# Designing a minibinder against RPS9

Target, RPS9: MGGVIRRRKIATTPRNPWEKSRIIKELQLLGKYGLRNKKELWTILTISKKDKEQARKLLITTDKEEFMTEGRALLNKLFKLGLISGVDFNDEEDIMKCLKDVLNLELGDYLERRLQSCVARVGYGRNMNHARSLITQSQIVLDGRVVNKPGMMIRSENEGKIQINPNSALGKGKKGRFAKKSEKKEEEE

Starting binder: LDPEVISLAMNFISYLRAARAGDGDDDDGPLSPENKQLLKELLELFKQEDPDAEEIIEEIEEVLNQ

This is the structural model for those sequences.
């Protein structure tokens, strides 16, 4: 315990109000989406930032072929993730409109596309934390394959294919220890 | 500081302690550089905005020193 720097504890630097707001928002997002690690939030922020940078680049480009080709690629990716809808990939004006909509996407919209969020939304987990536990315990399958990555991004077409693992204790209709005791008591009557 | 913010901070600290017990989520463990930085930012925020919250400040410092 030696070597404590005494004067540093007294000299607290005034916080920028923007930093306070950022810290609070990060805590709110971590709690709302059941994240355990700021890195998980940072990963989504990085993806969101890259998508917005690409959209901004395409909105100012003068190369029509680049605009149409790369615009379609970006918008198709986001359409498959369920982040945008209603895009006509052959209409230049519609592509431009949707690229502007990409700039308005929020971090929470991306966080809703995590497997953890989808499992909780479908109702298998009581809350985000329970959904995360189900996934890490291999009790969730996607299209018949066990998935154990809570941060896996789920395409909109695949959201309906999320199911309880039929080979798990929960999938076999097994109940918790308390529910099992209640069932036995009723049967013996 | 707002009681909601205090509650969120306590939940975050609780999650970090539970993750150290080997939850296996594995991004670099509960004290990844990103989590450590957020804890340091929280510590400074509490010291500036709510220095009377001694219990929370001590909990953050304990996690940072482990």
């Amino acid at each position: 315990m030696g070597g404590v720097i005494r004067r540093r504890k007294i000299a607290t630097t005034p916080r920028n109000p923007w930093e306070k707001s950022r810290i609070i928002k990060e805590l709110q997002l971590l709690g709302k989406y059941g994240l355990r690690n700021k890195k998980e939030l940072w990963t989504i922020l990085t993806i969101s930032k890259k998508d917005k940078e690409q959209a901004r680049k395409l909105l100012i480009t003068t190369d029509k072929e680049e605009f149409m080709t790369e615009g379609r690629a970006l918008l198709n990716k986001l359409f498959k993730l369920g982040l945008i809808s209603g895009v006509d990939f052959n209409d230049e004006e519609d592509i431009m409109k949707c690229l502007k909509d990409v700039l308005n996407l929020e971090l929470g919209d991306y966080l809703e596309r995590r497997l953890q969020s989808c499992v909780a939304r479908v109702g298998y987990g009581r809350n985000m934390n329970h959904a995360r536990s189900l996934i890490t315990q291999s009790q969730i399958v996607l299209d018949g394959r066990v998935v154990n990555k809570p941060g896996m991004m789920i395409r909109s077409e695949n959201e309906g294919k999320i199911q309880i693992n039929p080979n798990s204790a929960l999938g076999k209709g097994k109940k918790g220890r308390f529910a099992k005791k209640s069932e036995k008591k009723e049967e013996e009557e | 500081l707002d009681p909601e913010v205090i509650s969120l901070a306590m939940n975050f600290i609780s999650y970090l302690r539970a993750a150290r017990a080997g939850d296996g989520d594995d991004d670099d463990g509960p004290l990844s550089p990103e989590n450590k930085q957020l804890l340091k930012e929280l510590l400074e925020l509490f010291k500036q905005e709510d220095p009377d919250a001694e219990e929370i400040i001590e909990e953050i410092e304990e996690v940072l020193n482990q």

The structures, and whether each change helps or hurts binding, are computed predictions that no measurement has checked.

## Helix ends and an anchoring loop

Problem: Binder E44, in helix 2, only grazes target R15. What does E44A do?

Solution: The variant ranks level with the starting design, which stays as the current lead. Alanine makes no steady contact, so the glutamate probably contributes little.

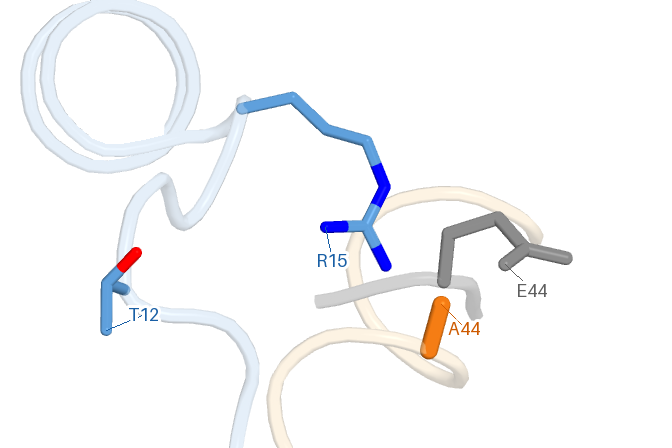
E44A near target T12 and R15, with the old side chain gray, the new one orange and target residues blue. These views use one predicted model apiece and draw its polar contacts as dashes; the text follows the consensus of the predictions, so the two can differ.

Problem: In helix 1, binder V5 rests on target I24, while loop residue S32 hydrogen-bonds to target N37. How does V5S+S32A fare?

Solution: It ranks far worse, with no reliable bound pose. Losing the hydrophobic contact, the hydroxyl or both could be responsible.

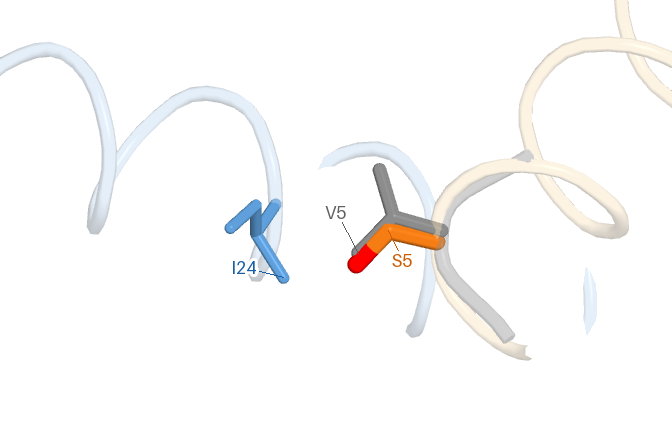
V5S near target I24, overlaid on the earlier pose.

## Along helix 2

Problem: Binder L45 lies against target K20. What follows from L45R?

Solution: The mutation is predicted to impair binding severely, and no convincing complex emerges. Leucine can pack along lysine's hydrocarbon stem, whereas arginine probably brings unwelcome positive charge toward target K20 and R22.

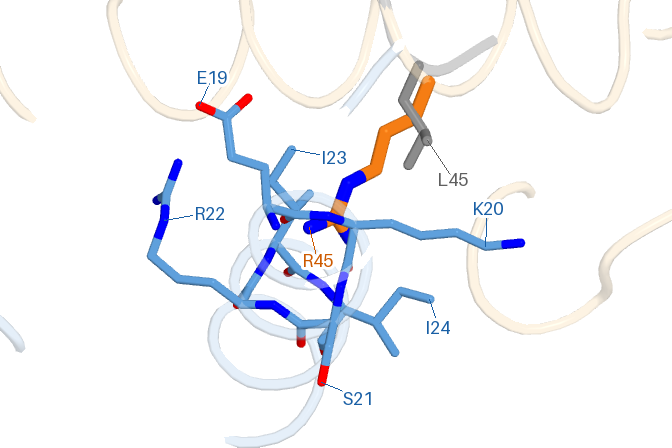
L45R near target K20, R22 and I23, overlaid on the earlier pose.

Problem: Binder Q48 touches target P14 and hydrogen-bonds to the backbone of target R15. Does Q48R change anything?

Solution: The ranking hardly moves, and the current lead stays. Arginine merely brushes target R15, suggesting that the glutamine's contacts are dispensable.

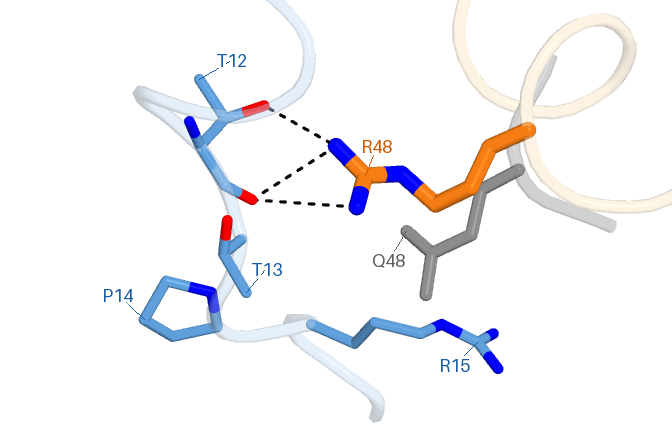
Q48R near target P14 and R15.

Problem: Binder L38 packs against target K38. What happens with L38F?

Solution: L38F is predicted to improve binding and becomes the current lead. The ring reaches target I23, E26, L27 and L30 as well as K38, and binder L45 gains contact with target I23. Phenylalanine seems to fill a largely hydrophobic patch that leucine leaves uncovered.

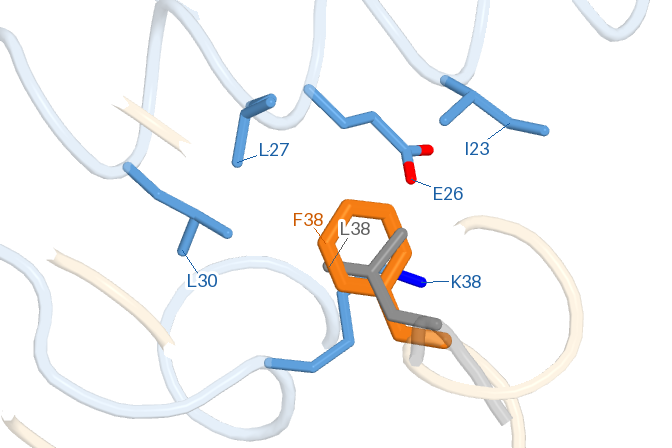
L38F among target I23, E26, L27, L30 and K38.

## Both helices against the target

Problem: In helix 1, binder A9 skims target L27, and binder Y15 leans on target R36. Where does A9M+Y15N rank?

Solution: It roughly ties with the current lead and is not kept. Methionine packs against target L27, while asparagine hydrogen-bonds to target R36 and the backbone of G34 and L35. Binder L8 trades target L27 for G31 and K32, so gains and losses may cancel.

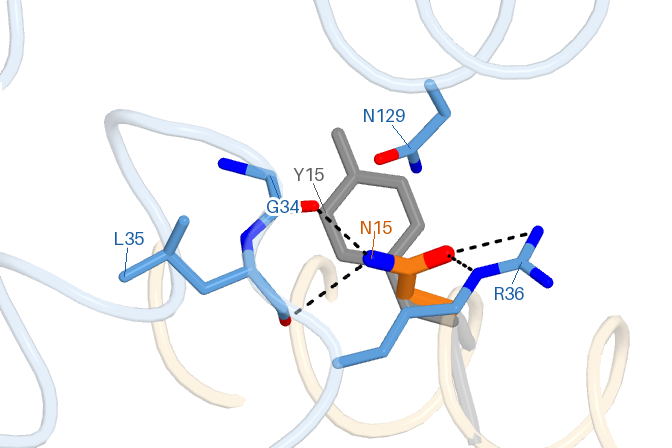
Y15N near target G34, L35, R36 and N129, with the old binder overlaid on the new pose.

Problem: Binder E41 forms a salt bridge with target R22 and touches I23, but also sits near the target's like-charged E26. What is the effect of E41L?

Solution: This variant ranks worse. Leucine keeps only the contact with target I23, so the salt bridge apparently outweighs any repulsion.

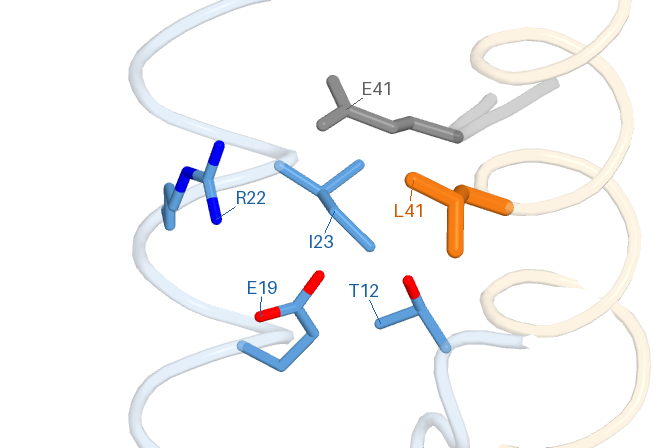
E41L near target R22 and I23.

Problem: Binder L8 sits on target L27 and Q28, and binder E41 pairs with target R22. What about L8F+E41K?

Solution: The pair is predicted to impair binding. The pose shifts, with phenylalanine reaching target L30, L35, R36 and N37 and binder V5 leaving target I24. Lysine loses the salt bridge and lands near target K38, a like charge. Either the bulk or the charge reversal could be at fault.

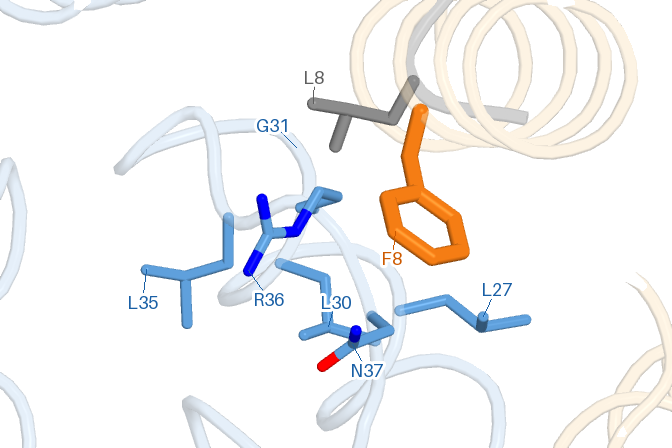
L8F near target L27, L30 and R36, with the old binder overlaid on the new pose.

Problem: Binder F12, in helix 1, contacts target L30 and N37, while binder E49, in helix 2, forms a salt bridge with target K20. How does F12V+E49N compare?

Solution: It ranks better and takes over as the current lead. Valine only grazes target L27, L30 and R36, and asparagine hydrogen-bonds to target K20. Binder E34 now meets target W42, and binder N35 bonds to the backbone of target K39. A smaller residue 12 may let helix 2 settle closer, though this variant cannot separate the two mutations.

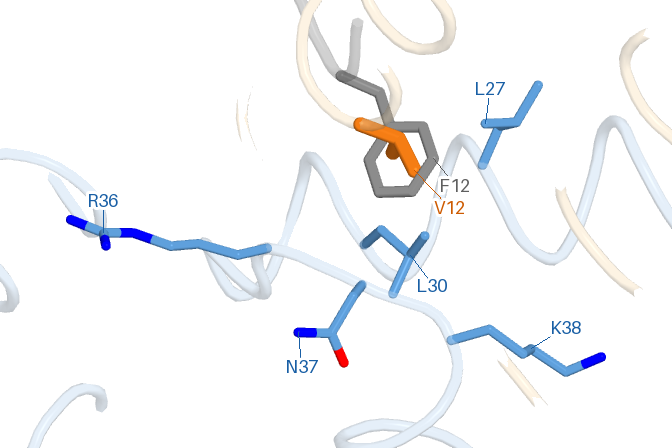
F12V near target L27, L30, R36 and N37.

## Helix 1 and the surrounding positions

Problem: Binder S7 has no steady target contact, and binder V12 lightly touches target L27, L30 and R36. What comes of S7R+V12E?

Solution: The variant ranks much worse and finds no dependable pose. A carboxylate beside the target's leucines could be costly to shield from water, but S7R changes too.

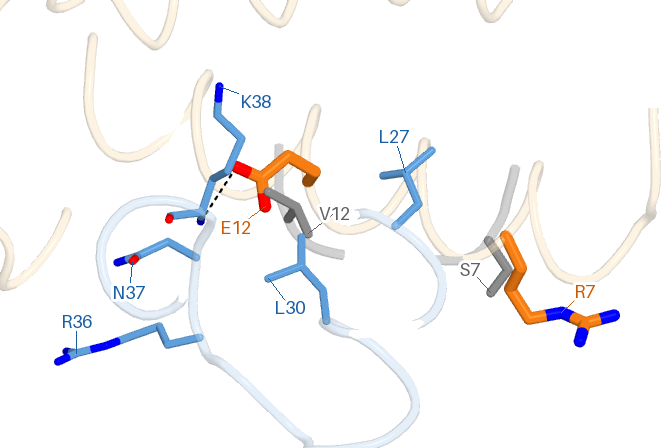
V12E, made with S7R, near target L27, L30 and R36.

Problem: Binder L1, at the chain's tip, brushes target K20, while binder E34, in helix 2, lies against target K39 and W42. What does L1M+E34D do?

Solution: These conservative changes are predicted to impair binding sharply, leaving the pose uncertain. The shorter aspartate may fall short of target W42, although L1M cannot be excluded.

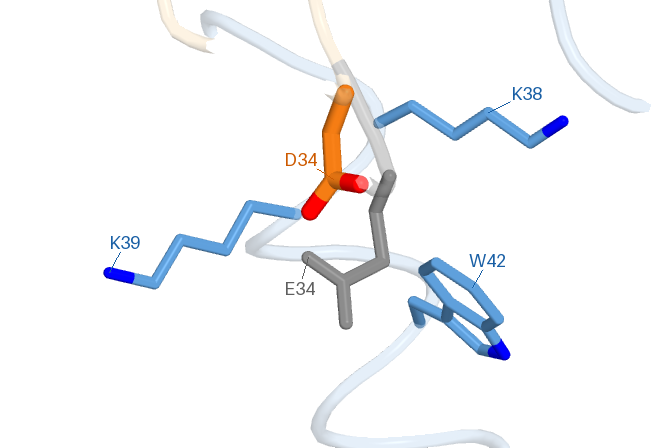
E34D near target K38, K39 and W42.

Problem: Neither binder S7 nor loop residue A53 steadily touches the target. Does S7R+A53Q matter?

Solution: It ranks better, and both mutations join the current lead. Neither new residue makes a steady contact, so the contacts do not explain the gain. Since R7 is tolerated here, V12E is the likelier cause of the S7R+V12E result.

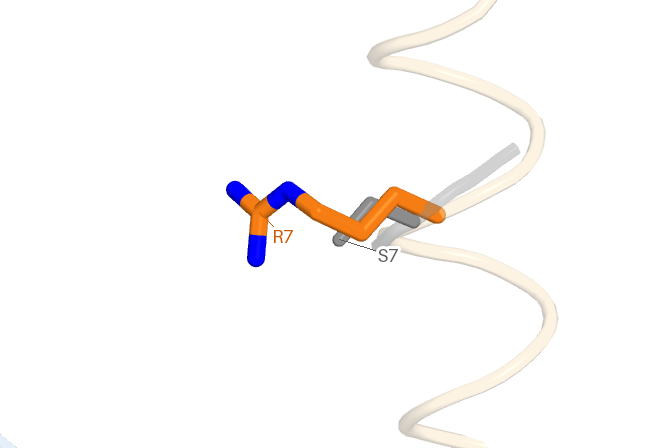
S7R, with no target residue close enough to draw.

Problem: Binder L8 covers target L27 and Q28, while loop residue D27 has no steady partner. How does L8Y+D27I fare?

Solution: It ranks far worse. Tyrosine adds target G31 and isoleucine finds no partner, while binder F38 loses target I23 and binder E34 loses target K39. The ring may pry helix 2 away, or isoleucine may disturb the acidic loop.

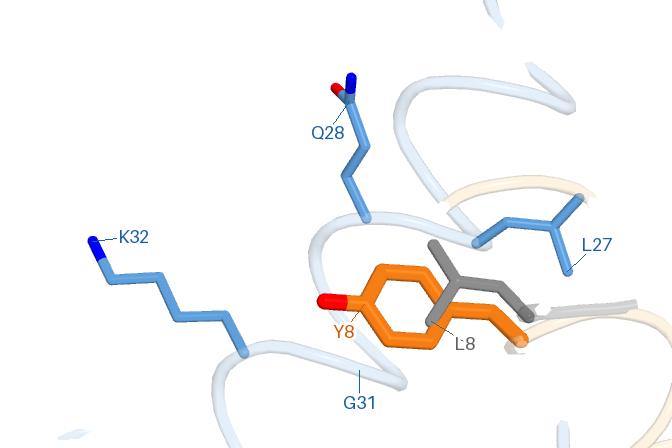
L8Y near target L27, Q28, G31 and K32.

Problem: Binder V12 skims target L27, L30, R36 and N37, and binder N49 hydrogen-bonds to target K20. What happens with V12E+N49E?

Solution: The combination is predicted to impair binding greatly. E12 packs against target N37 without forming a salt bridge, whereas E49 forms one with target K20. An unpaired charge at position 12 would explain both V12E variants.

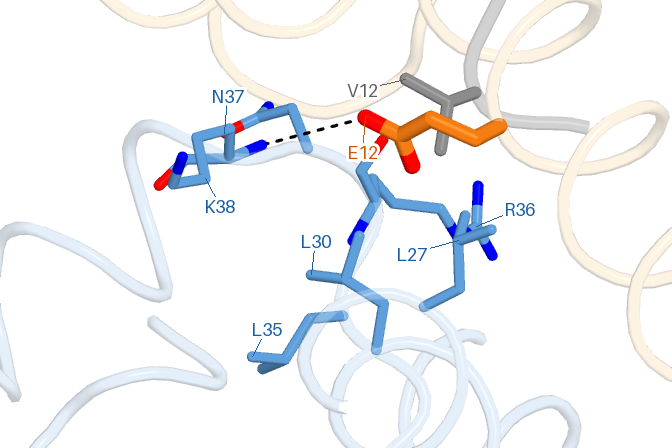
V12E near target L27, L30, R36 and N37.

## The acidic loop and helix 2

Problem: Binder R20, in helix 1, makes no steady contact. Binder N35, early in helix 2, touches target N37 and hydrogen-bonds to the backbone of target K38 and K39. What follows from R20L+N35D?

Solution: The pair is predicted to improve binding and becomes the current lead. Leucine has no steady partner, while aspartate keeps those contacts and also packs against target K38. Binder D26 gains target P150, though some packing elsewhere is lost. A carboxylate plausibly suits backbone NH groups flanked by lysines, but removing arginine's positive charge could also help.

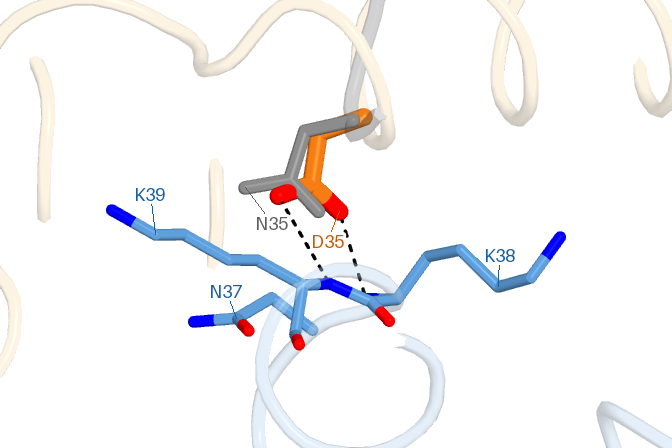
N35D near target N37, K38 and K39.

Problem: Binder D27 now hydrogen-bonds to target N37, and binder F38 lies on target E26, L27, L30 and K38. Where does D27Q+F38D rank?

Solution: It ranks far worse, without a credible pose. Aspartate would put a charge against the target's leucines and near its E26, though altering the loop may contribute.

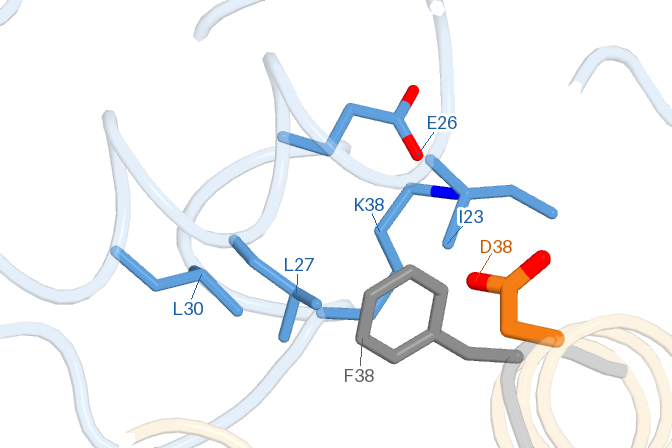
F38D near target E26, L27, L30 and K38, overlaid on the earlier pose.

Problem: Binder N49 touches and hydrogen-bonds to target K20. What does N49E do alone?

Solution: The ranking is essentially unchanged, so N49 stays. Glutamate restores the salt bridge with target K20, which seems content with either partner. This points to position 12 as the main driver in both F12V+E49N and V12E+N49E.

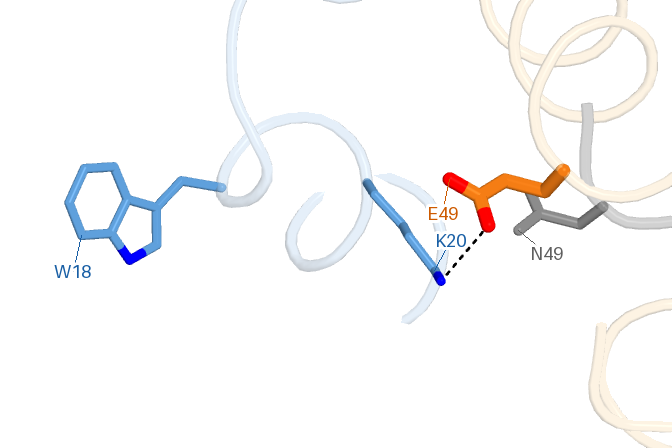
N49E near target W18 and K20.

Problem: Binder A9 rests on target L27, and binder F38 on target E26, L27, L30 and K38. How does A9L+F38E compare?

Solution: It is predicted to impair binding severely, and no trustworthy pose remains. Since position 9 earlier accepted methionine alongside Y15N, the acid at position 38 is the stronger suspect.

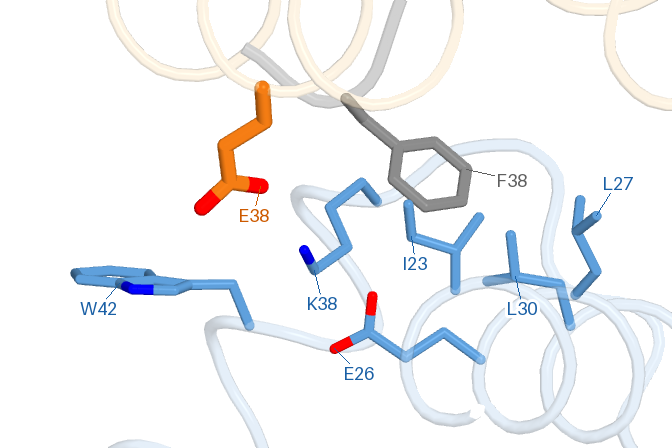
F38E near target E26, L27, L30 and K38, overlaid on the earlier pose.

## What RPS9 wants from a binder

The best design carries S7R+F12V+R20L+N35D+L38F+E49N+A53Q. It ranks far better than the start, and its interface is predicted with confidence.

Final binder: LDPEVIRLAMNVISYLRAALAGDGDDDDGPLSPEDKQFLKELLELFKQNDPDQEEIIEEIEEVLNQ

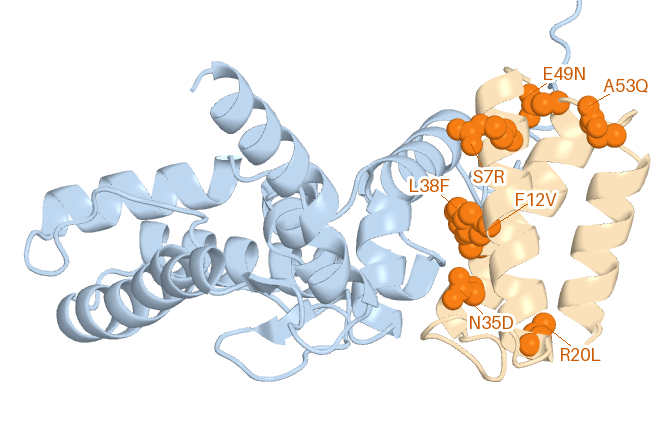
The final complex, with the target pale blue, the binder pale orange and the changed side chains as orange spheres.

The predictions favor hydrophobic cover for the target helix bearing K20, I24, L27 and L30. Binder F38 is central, supported by V5, L8, A9, L42 and L45, with a small, uncharged residue preferred at position 12.

Around that patch, they favor acidic or polar partners for a positively charged surface. Binder E41 pairs with target R22, D35 bonds to the backbone of target K38 and K39, and either asparagine or glutamate at position 49 meets target K20. Binder E34 packs against target W42, while loop residue D25 pairs with target R36 and R132, and binder D26 with target K149.

They disfavor arginine at binder position 45 and losing the acid at 41. On the evidence of paired mutations, acids at 12 or 38 and aromatic rings at 8 also look best avoided.